Side-chain changes in a minibinder against FetA

The site considered here on FetA, a probable iron export ATP-binding protein, poses a problem of mixed chemistry. Aromatic and aliphatic side chains lie beside charged residues and exposed backbone, so a binder must cover nonpolar surface while giving partners to the polar groups it shields from water.

Target sequence: MQENSPLLQLQNVGYLAGDAKILNNINFSLRAGEFKLITGPSGCGKSTLLKIVASLISPTSGTLLFEGEDVSTLKPEIYRQQVSYCAQTPTLFGDTVYDNLIFPWQIRNRQPDPAIFLDFLERFALPDSILTKNIAELSGGEKQRISLIRNLQFMPKVLLLDEITSALDESNKHNVNEMIHRYVREQNIAVLWVTHDKDEINHADKVITLQPHAGEMQEARYELA

Starting binder, a helical protein of 63 residues: MKLTKKEKSKIKRLKILYKSERQTKKQIEEMLKAGEITKEQAEEMLGDIVHLVDIYKGAFLTN

The two are predicted to dock like this:
């Protein structure tokens, strides 16, 4: 991938829910190694935008390109290997945390590697003892971190993060933010992150603000002291 | 061509995935009916299931 070629490009993307314009004429791009934070008032279409990029819903107008190809022409199974959506209220399968962490390995016909998923647990401040815990017993914040770890074991090119720290205390919010930024820098992944958290917004390099009845997105770069 | 032991195990895991998908969708619908989650939360969880199932189905295409 050339450095000046975007991984994702939205061209005049719009979305109508019935008669309501949720998104209007959205244009932006996302390159490998970029971290862009999306913010805006409640109901301005932030999650709708992420779901369109994740190919969970179709835009009602405009075009979404991934690596130069119209996403509407791609097989979802192939696209979603590279563009991973992490929901605020994640879904876990099986009975235990362990079941969820080994599942991506088993589906790929690979032997689960404990060194990998145990390292992720440590990095996300979860004890090894969580592995035997039933998923019904997990807190919301534990579910958010386990769901994220499950996806990160086979790292995509693009992460779409939809308020994934909302159930975390401040210490764990900081830790998750630090880890995601590290993956952007070290593994050259691209991130779109939707949040209402003031500290996350204030520490972001690039912030895209969606306006009600949105036209073009406004991108801002924070100056560091 | 005969399936290897690993391929047979992979097929079993995929069948478990679809069974888990159905059971989880039913649980989400029951939680919504009981008022334990909002409609917006239920829609998000259902979309997450679709995304995860496609990720894992795609894994068979690349492995």
């Amino acid at each position: 991938m050339q450095e000046n070629s975007p991984l994702l490009q939205l061209q005049n993307v719009g979305y109508l829910a019935g008669d309501a314009k949720i998104l209007n004429n959205i244009n932006f791009s996302l390159r490998a190694g970029e971290f862009k934070l999306i913010t805006g008032p409640s109901g301005c279409g932030k999650s709708t935008l992420l779901k369109i990029v994740a190919s969970l819903i179709s835009p009602t107008s405009g075009t979404l390109l991934f690596e130069g190809e119209d996403v509407s022409t791609l097989k979802p199974e192939i696209y979603r290997q590279q563009v991973s959506y992490c929901a605020q209220t994640p879904t876990l399968f099986g009975d235990t945390v362990y079941d969820n962490l080994i599942f991506p390995w088993q589906i790929r016909n690979r032997q689960p590697d404990p060194a990998i998923f145990l390292d992720f647990l440590e990095r996300f401040a979860l004890p090894d003892s969580i592995l035997t815990k039933n998923i019904a017993e997990l807190s919301g914040g534990e579910k958010q971190r386990i769901s994220l770890i499950r996806n990160l074991q086979f790292m995509p090119k693009v992460l779409l993060l939809d308020e994934i720290t909302s159930a975390l205390d401040e210490s764990n919010k900081h830790n998750v933010n630090e880890m995601i930024h590290r993956y952007v820098r070290e593994q050259n992944i691209a991130v779109l992150w939707v949040t209402h958290d003031k500290d996350e917004i204030n520490h972001a390099d690039k912030v895209i603000t969606l306006q009600p009845h949105a036209g073009e997105m406004q991108e801002a770069r924070y100056e560091l002291a | 061509m005969k399936l290897t032991k690993k391929e047979k195990s992979k097929i079993k895991r995929l069948k478990i995935l679809y069974k888990s998908e159905r059971q989880t969708k039913k649980q989400i619908e029951e939680m919504l009916k009981a008022g334990e989650i909002t409609k917006e939360q239920a829609e998000e969880m259902l979309g997450d299931i679709v995304h995860l199932v496609d990720i894992y189905k795609g894994a068979f295409l690349t492995n």

All structures and binding effects below are computed estimates that await experimental confirmation. Each step alters the parent sequence, meaning the best design up to that point.

1. The L52M change is predicted to reduce affinity. In the binder's second helix, L52 rests against target F93 and R150. Methionine is longer and more flexible and may fit this space less well, but the variant has no reliable modelled pose to confirm this. Leucine stays.

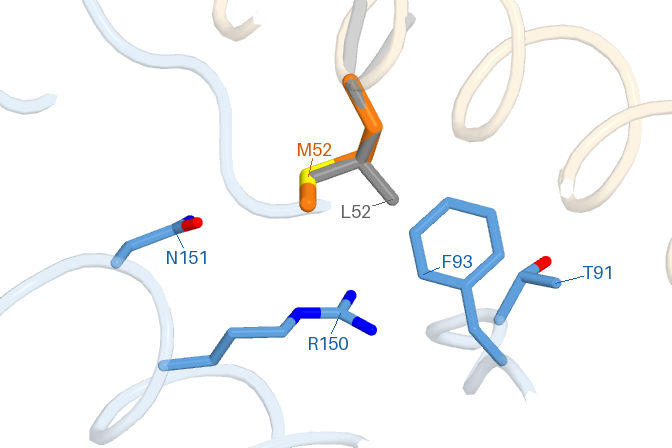
Binder L52M near target T91, F93, R150 and N151, with the old side chain gray, the new one orange and target residues blue. Here and below, any dashes link polar atoms that lie close in one sampled model; the discussion ignores those that don't recur across predictions.

2. The predicted outcome of H51Y+Y56W is no real change in binding. In the second helix, Y51 keeps histidine's hydrogen bond to the target Y85 backbone but trades target R80 and S84 for A54. W56 retains target F103, P104 and I107 and adds F93 and R150. Elsewhere, a hydrogen bond to target Q81 appears while those to Q88 and T91 disappear. Gains and losses may cancel, and neither change is kept.

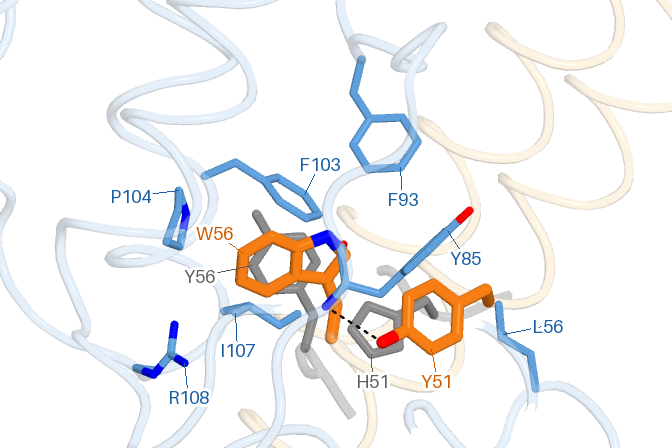
Binder H51Y+Y56W with target L56, Y85, F93, F103, P104 and I107.

3. The Q27R variant's computed affinity seems about the same as that of the parent sequence. Q27, in the first helix, has no lasting contact with the target, whereas arginine donates a hydrogen bond to the target G94 backbone. That bond may only just repay the cost of ordering a long side chain. Glutamine remains.

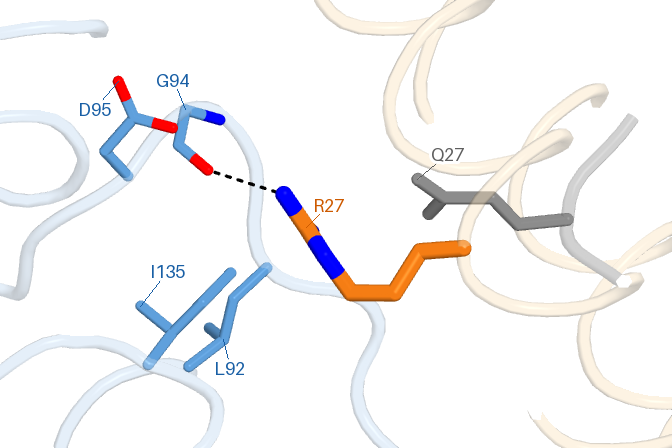
Binder Q27R beside target L92, G94, D95 and I135.

4. In the modelled complex, I49L is an affinity-enhancing change. Isoleucine at this second-helix position touches target T91, while leucine reaches F93 as well. Moving the branch away from the backbone probably improves nonpolar packing, and leucine also suits a helix better. I49L is carried forward.

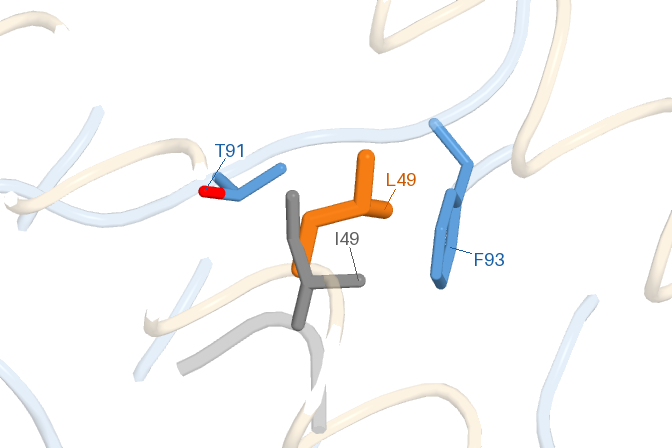
Binder I49L beside target T91 and F93.

5. The expected outcome of Y56T is a large loss of binding. Binder Y56 lies against a hydrophobic patch of target F93, F103, P104 and I107. The variant cannot be placed with confidence, but threonine is presumably too short to cover this surface. Tyrosine is retained.

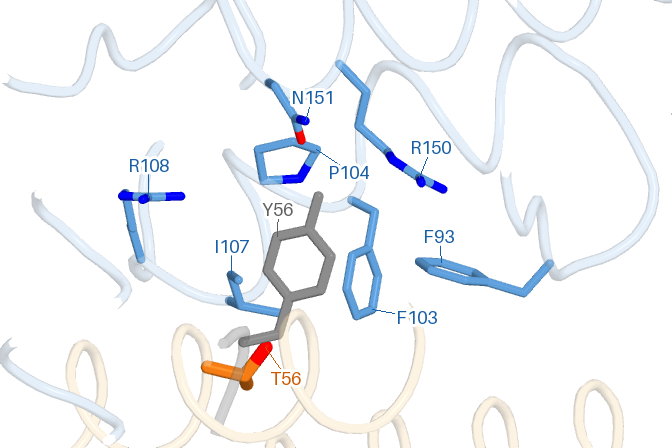
Binder Y56T among target F93, F103, P104, I107 and R150.

6. For M45Y+G58H, predicted affinity is far lower than for the parent sequence. In the second helix, M45 contacts target T89, and the backbones of M45 and G58 form hydrogen bonds with target T91 and Q81, respectively. Either new ring could crowd these close approaches, but no dependable pose emerges and the two effects cannot be separated. Both changes are dropped.

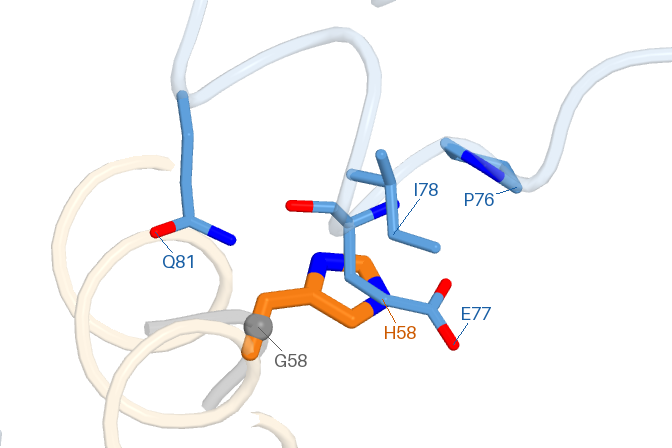
Binder G58H, with the variant laid onto the earlier design's pose, near target P76, E77, I78 and Q81.

7. The F60I change is computed to enhance affinity. Near the end of the second helix, F60 only grazes target I107, whereas isoleucine settles against it. The closer aliphatic fit apparently outweighs the loss of binder D48's contacts with target A87 and the T91 backbone, and of binder G58's bond to target Q81. F60I joins the parent sequence.

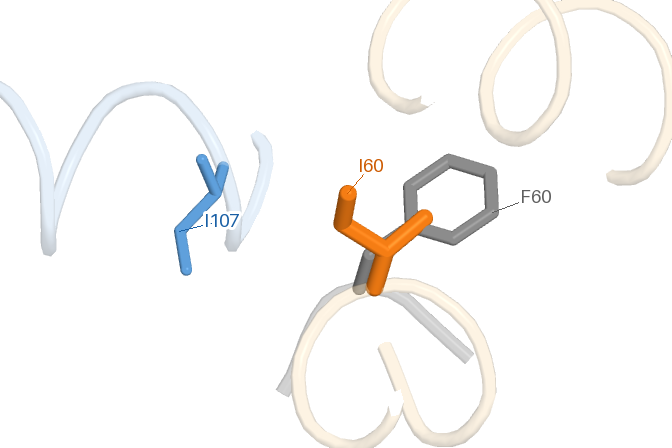
Binder F60I beside target I107.

8. The modelled outcome of S9N is essentially unaltered binding. S9, in the first helix, scarcely reaches target N109, and asparagine forms a hydrogen bond with it. At the interface edge, such a bond may simply replace one with water. Serine stays.

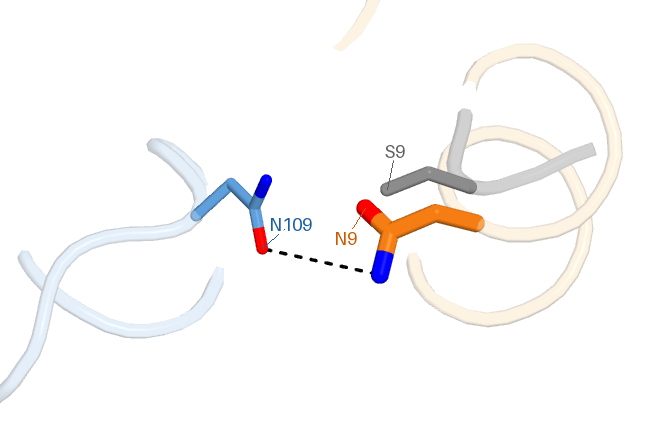
Binder S9N beside target N109.

9. Compared with the parent sequence, Y56I has a much lower predicted affinity. Isoleucine still touches target F93, F103 and I107, but tyrosine's hydrogen bond to target R150 is gone, as is binder M45's backbone bond to target T91. The R150 bond appears in only some tyrosine-containing models, so loss of the broad aromatic face is the likelier cause. The change is discarded.

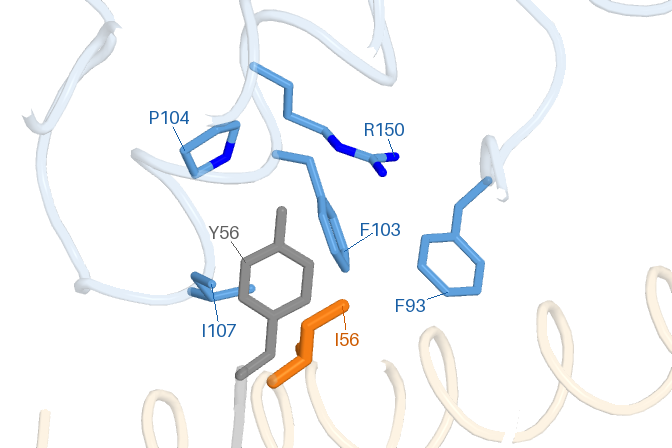
Binder Y56I among target F93, F103, P104, I107 and R150.

10. In the computed complex, L52N is an affinity-neutral change. Asparagine keeps leucine's contact with target F93, gives up T91 and forms a hydrogen bond with N151. Asparagine branches like leucine, unlike the methionine of step 1, so shape may matter more here than hydrophobicity. Leucine remains.

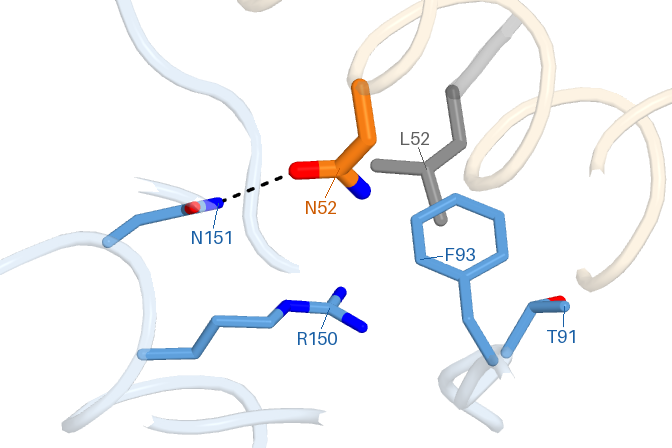
Binder L52N with target T91, F93, R150 and N151.

11. The predicted outcome of I16F is a gain in binding. From the first helix, I16 hardly meets target F103, while phenylalanine lies against F103, Q106 and I107. The ring plausibly covers more of the patch that binder Y56 also occupies. Binder D48 regains its contacts with target A87 and the T91 backbone too. I16F is kept.

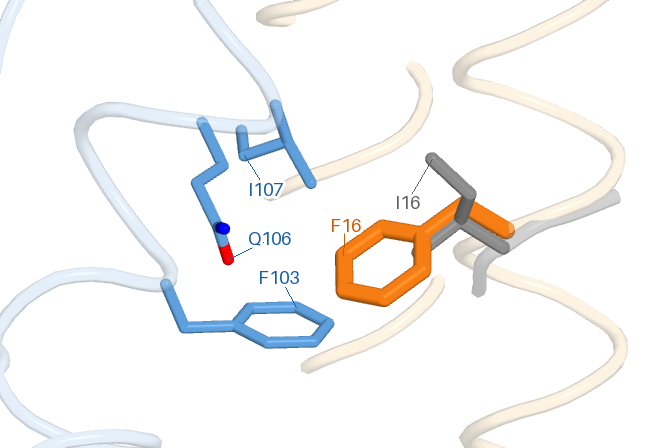
Binder I16F beside target F103, Q106 and I107.

12. The expected affinity of L49Y+Y56Q falls far below that of the parent sequence. Binder L49 and Y56 both rest on target F93, and the variant yields no trustworthy pose. Losing the ring at position 56 could suffice, given steps 5 and 9, so the effect of L49Y remains unknown. Neither change is adopted.

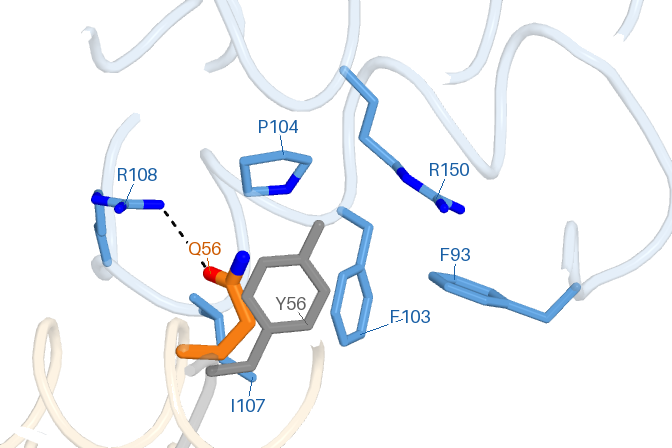
Binder Y56Q among target F93, F103, P104, I107 and R150.

13. The S9T+F16Y pair is modelled as strongly affinity-reducing. T9 makes fuller contact with target N109 than serine does. Y16 keeps target F103 and Q106 and adds a hydrogen bond to Q106, but loses I107. A hydroxyl may be costly beside this nonpolar patch, although the contacts do not readily explain so large a loss and neither change is tested alone. S9 and F16 stay.

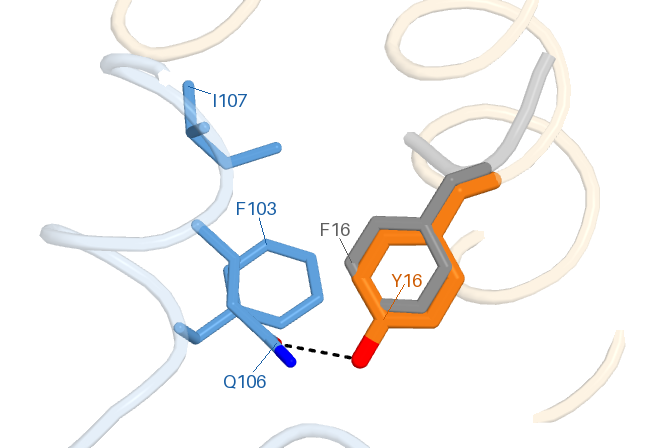
Binder F16Y beside target F103, Q106 and I107.

14. The computed outcome of D48E+I55G is a gain in binding. In the second helix, E48 preserves aspartate's hydrogen bonds to target T91, adds one to the A87 backbone, and reaches Y85 and P90. G55 largely gives up isoleucine's contacts with target R80 and Q81, while binder E44 and H51 gain bonds to the target backbone at T89 and A54, respectively. Longer reach and reduced bulk may together let the helix seat better, but the credit cannot be divided. Both changes are carried forward.

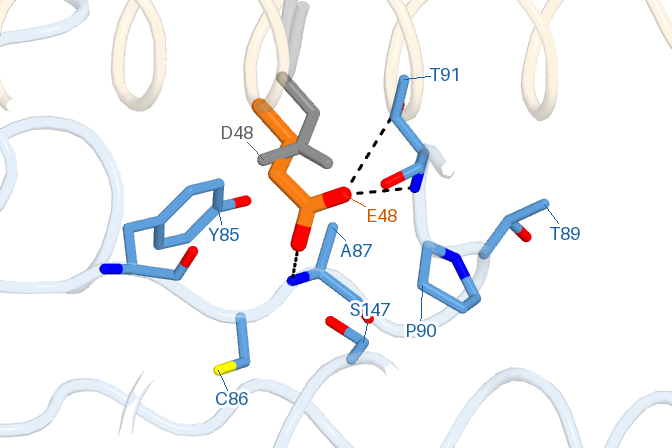
Binder D48E with target Y85, A87, T89, P90 and T91.

15. The E48K variant's predicted affinity is lower than that of the parent sequence. Lysine still lies along target Y85 and A87 but loses P90 and the hydrogen bonds to A87 and T91. Binder E44 also loses its bonds to target T89. This loop probably needs a hydrogen-bond acceptor, which aspartate and glutamate supply and lysine's side chain cannot. Glutamate is retained.

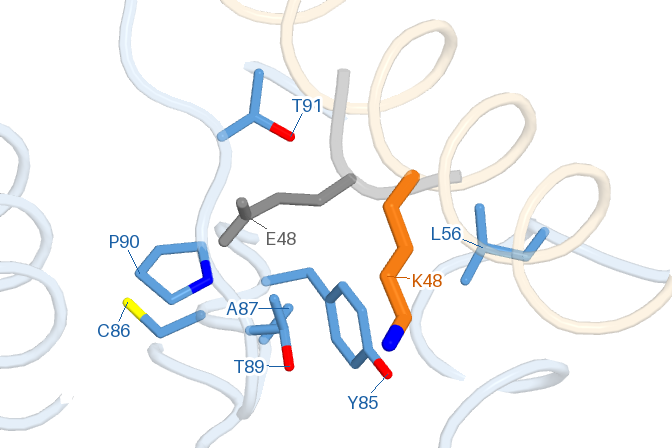
Binder E48K with target Y85, A87, T89, P90 and T91.

16. The L49K change is expected to reduce affinity sharply. Leucine covers target T91 and F93, and lysine would presumably bury a charge there. This remains an inference, since the variant's placement on the target is uncertain. Leucine stays.

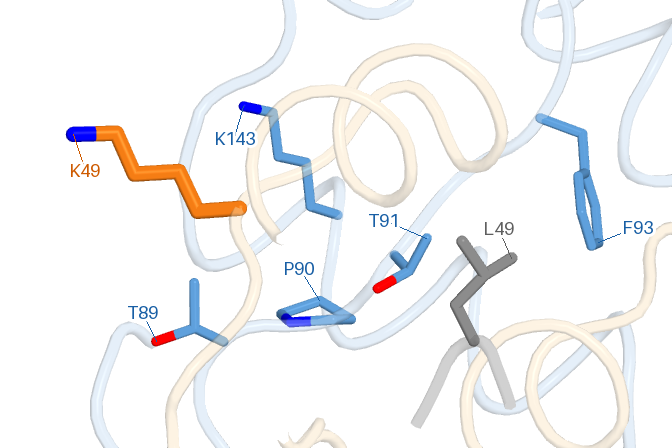
Binder L49K, with the variant laid onto the earlier design's pose, near target T89, T91, F93 and K143.

17. The predicted outcome of L17P is a large loss of binding. Proline, like leucine, touches target F103, but binder R13 loses target I107 and N109, while binder L3 and E7 now meet target K75. Proline lacks the amide hydrogen that a helix needs, so it probably distorts the first helix and shifts the pose. The change is rejected.

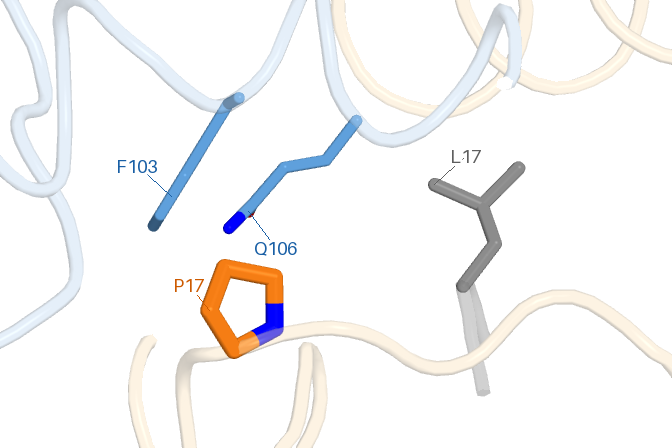
Binder L17P, with the old binder laid onto the new pose, near target F103 and Q106.

The best design in the series is I16F+D48E+I49L+I55G+F60I. It has a confidently modelled interface and is predicted to bind far better than the starting binder.

Final sequence: MKLTKKEKSKIKRLKFLYKSERQTKKQIEEMLKAGEITKEQAEEMLGELVHLVDGYKGAILTN

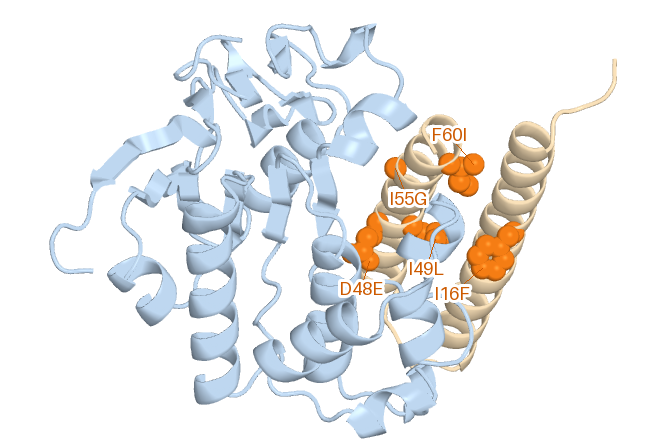
The whole final complex, with the target pale blue, the binder pale orange and side chains that differ from the start as orange spheres.

Against FetA, the predictions favor broad nonpolar coverage of target F93, F103, P104 and I107. The binder supplies this with an aromatic ring at position 56, phenylalanine at 16, leucine at 49, isoleucine at 60 and a leucine-shaped side chain at 52. At the target loop from A87 to T91, they favor a hydrogen-bond acceptor at binder position 48, with glutamate there and glycine at 55 the best combination tried. Binder H51's bonds to the target backbone and binder D54's salt bridge with target R80 also line the modelled interface, though neither is tested alone.

The predictions argue against small or nonaromatic side chains at binder position 56, lysine at 48 or 49, methionine at 52 and proline at 17, and against the pairs M45Y+G58H and S9T+F16Y. Extra hydrogen bonds at the rim, from binder positions 9 or 27, bring no clear predicted benefit.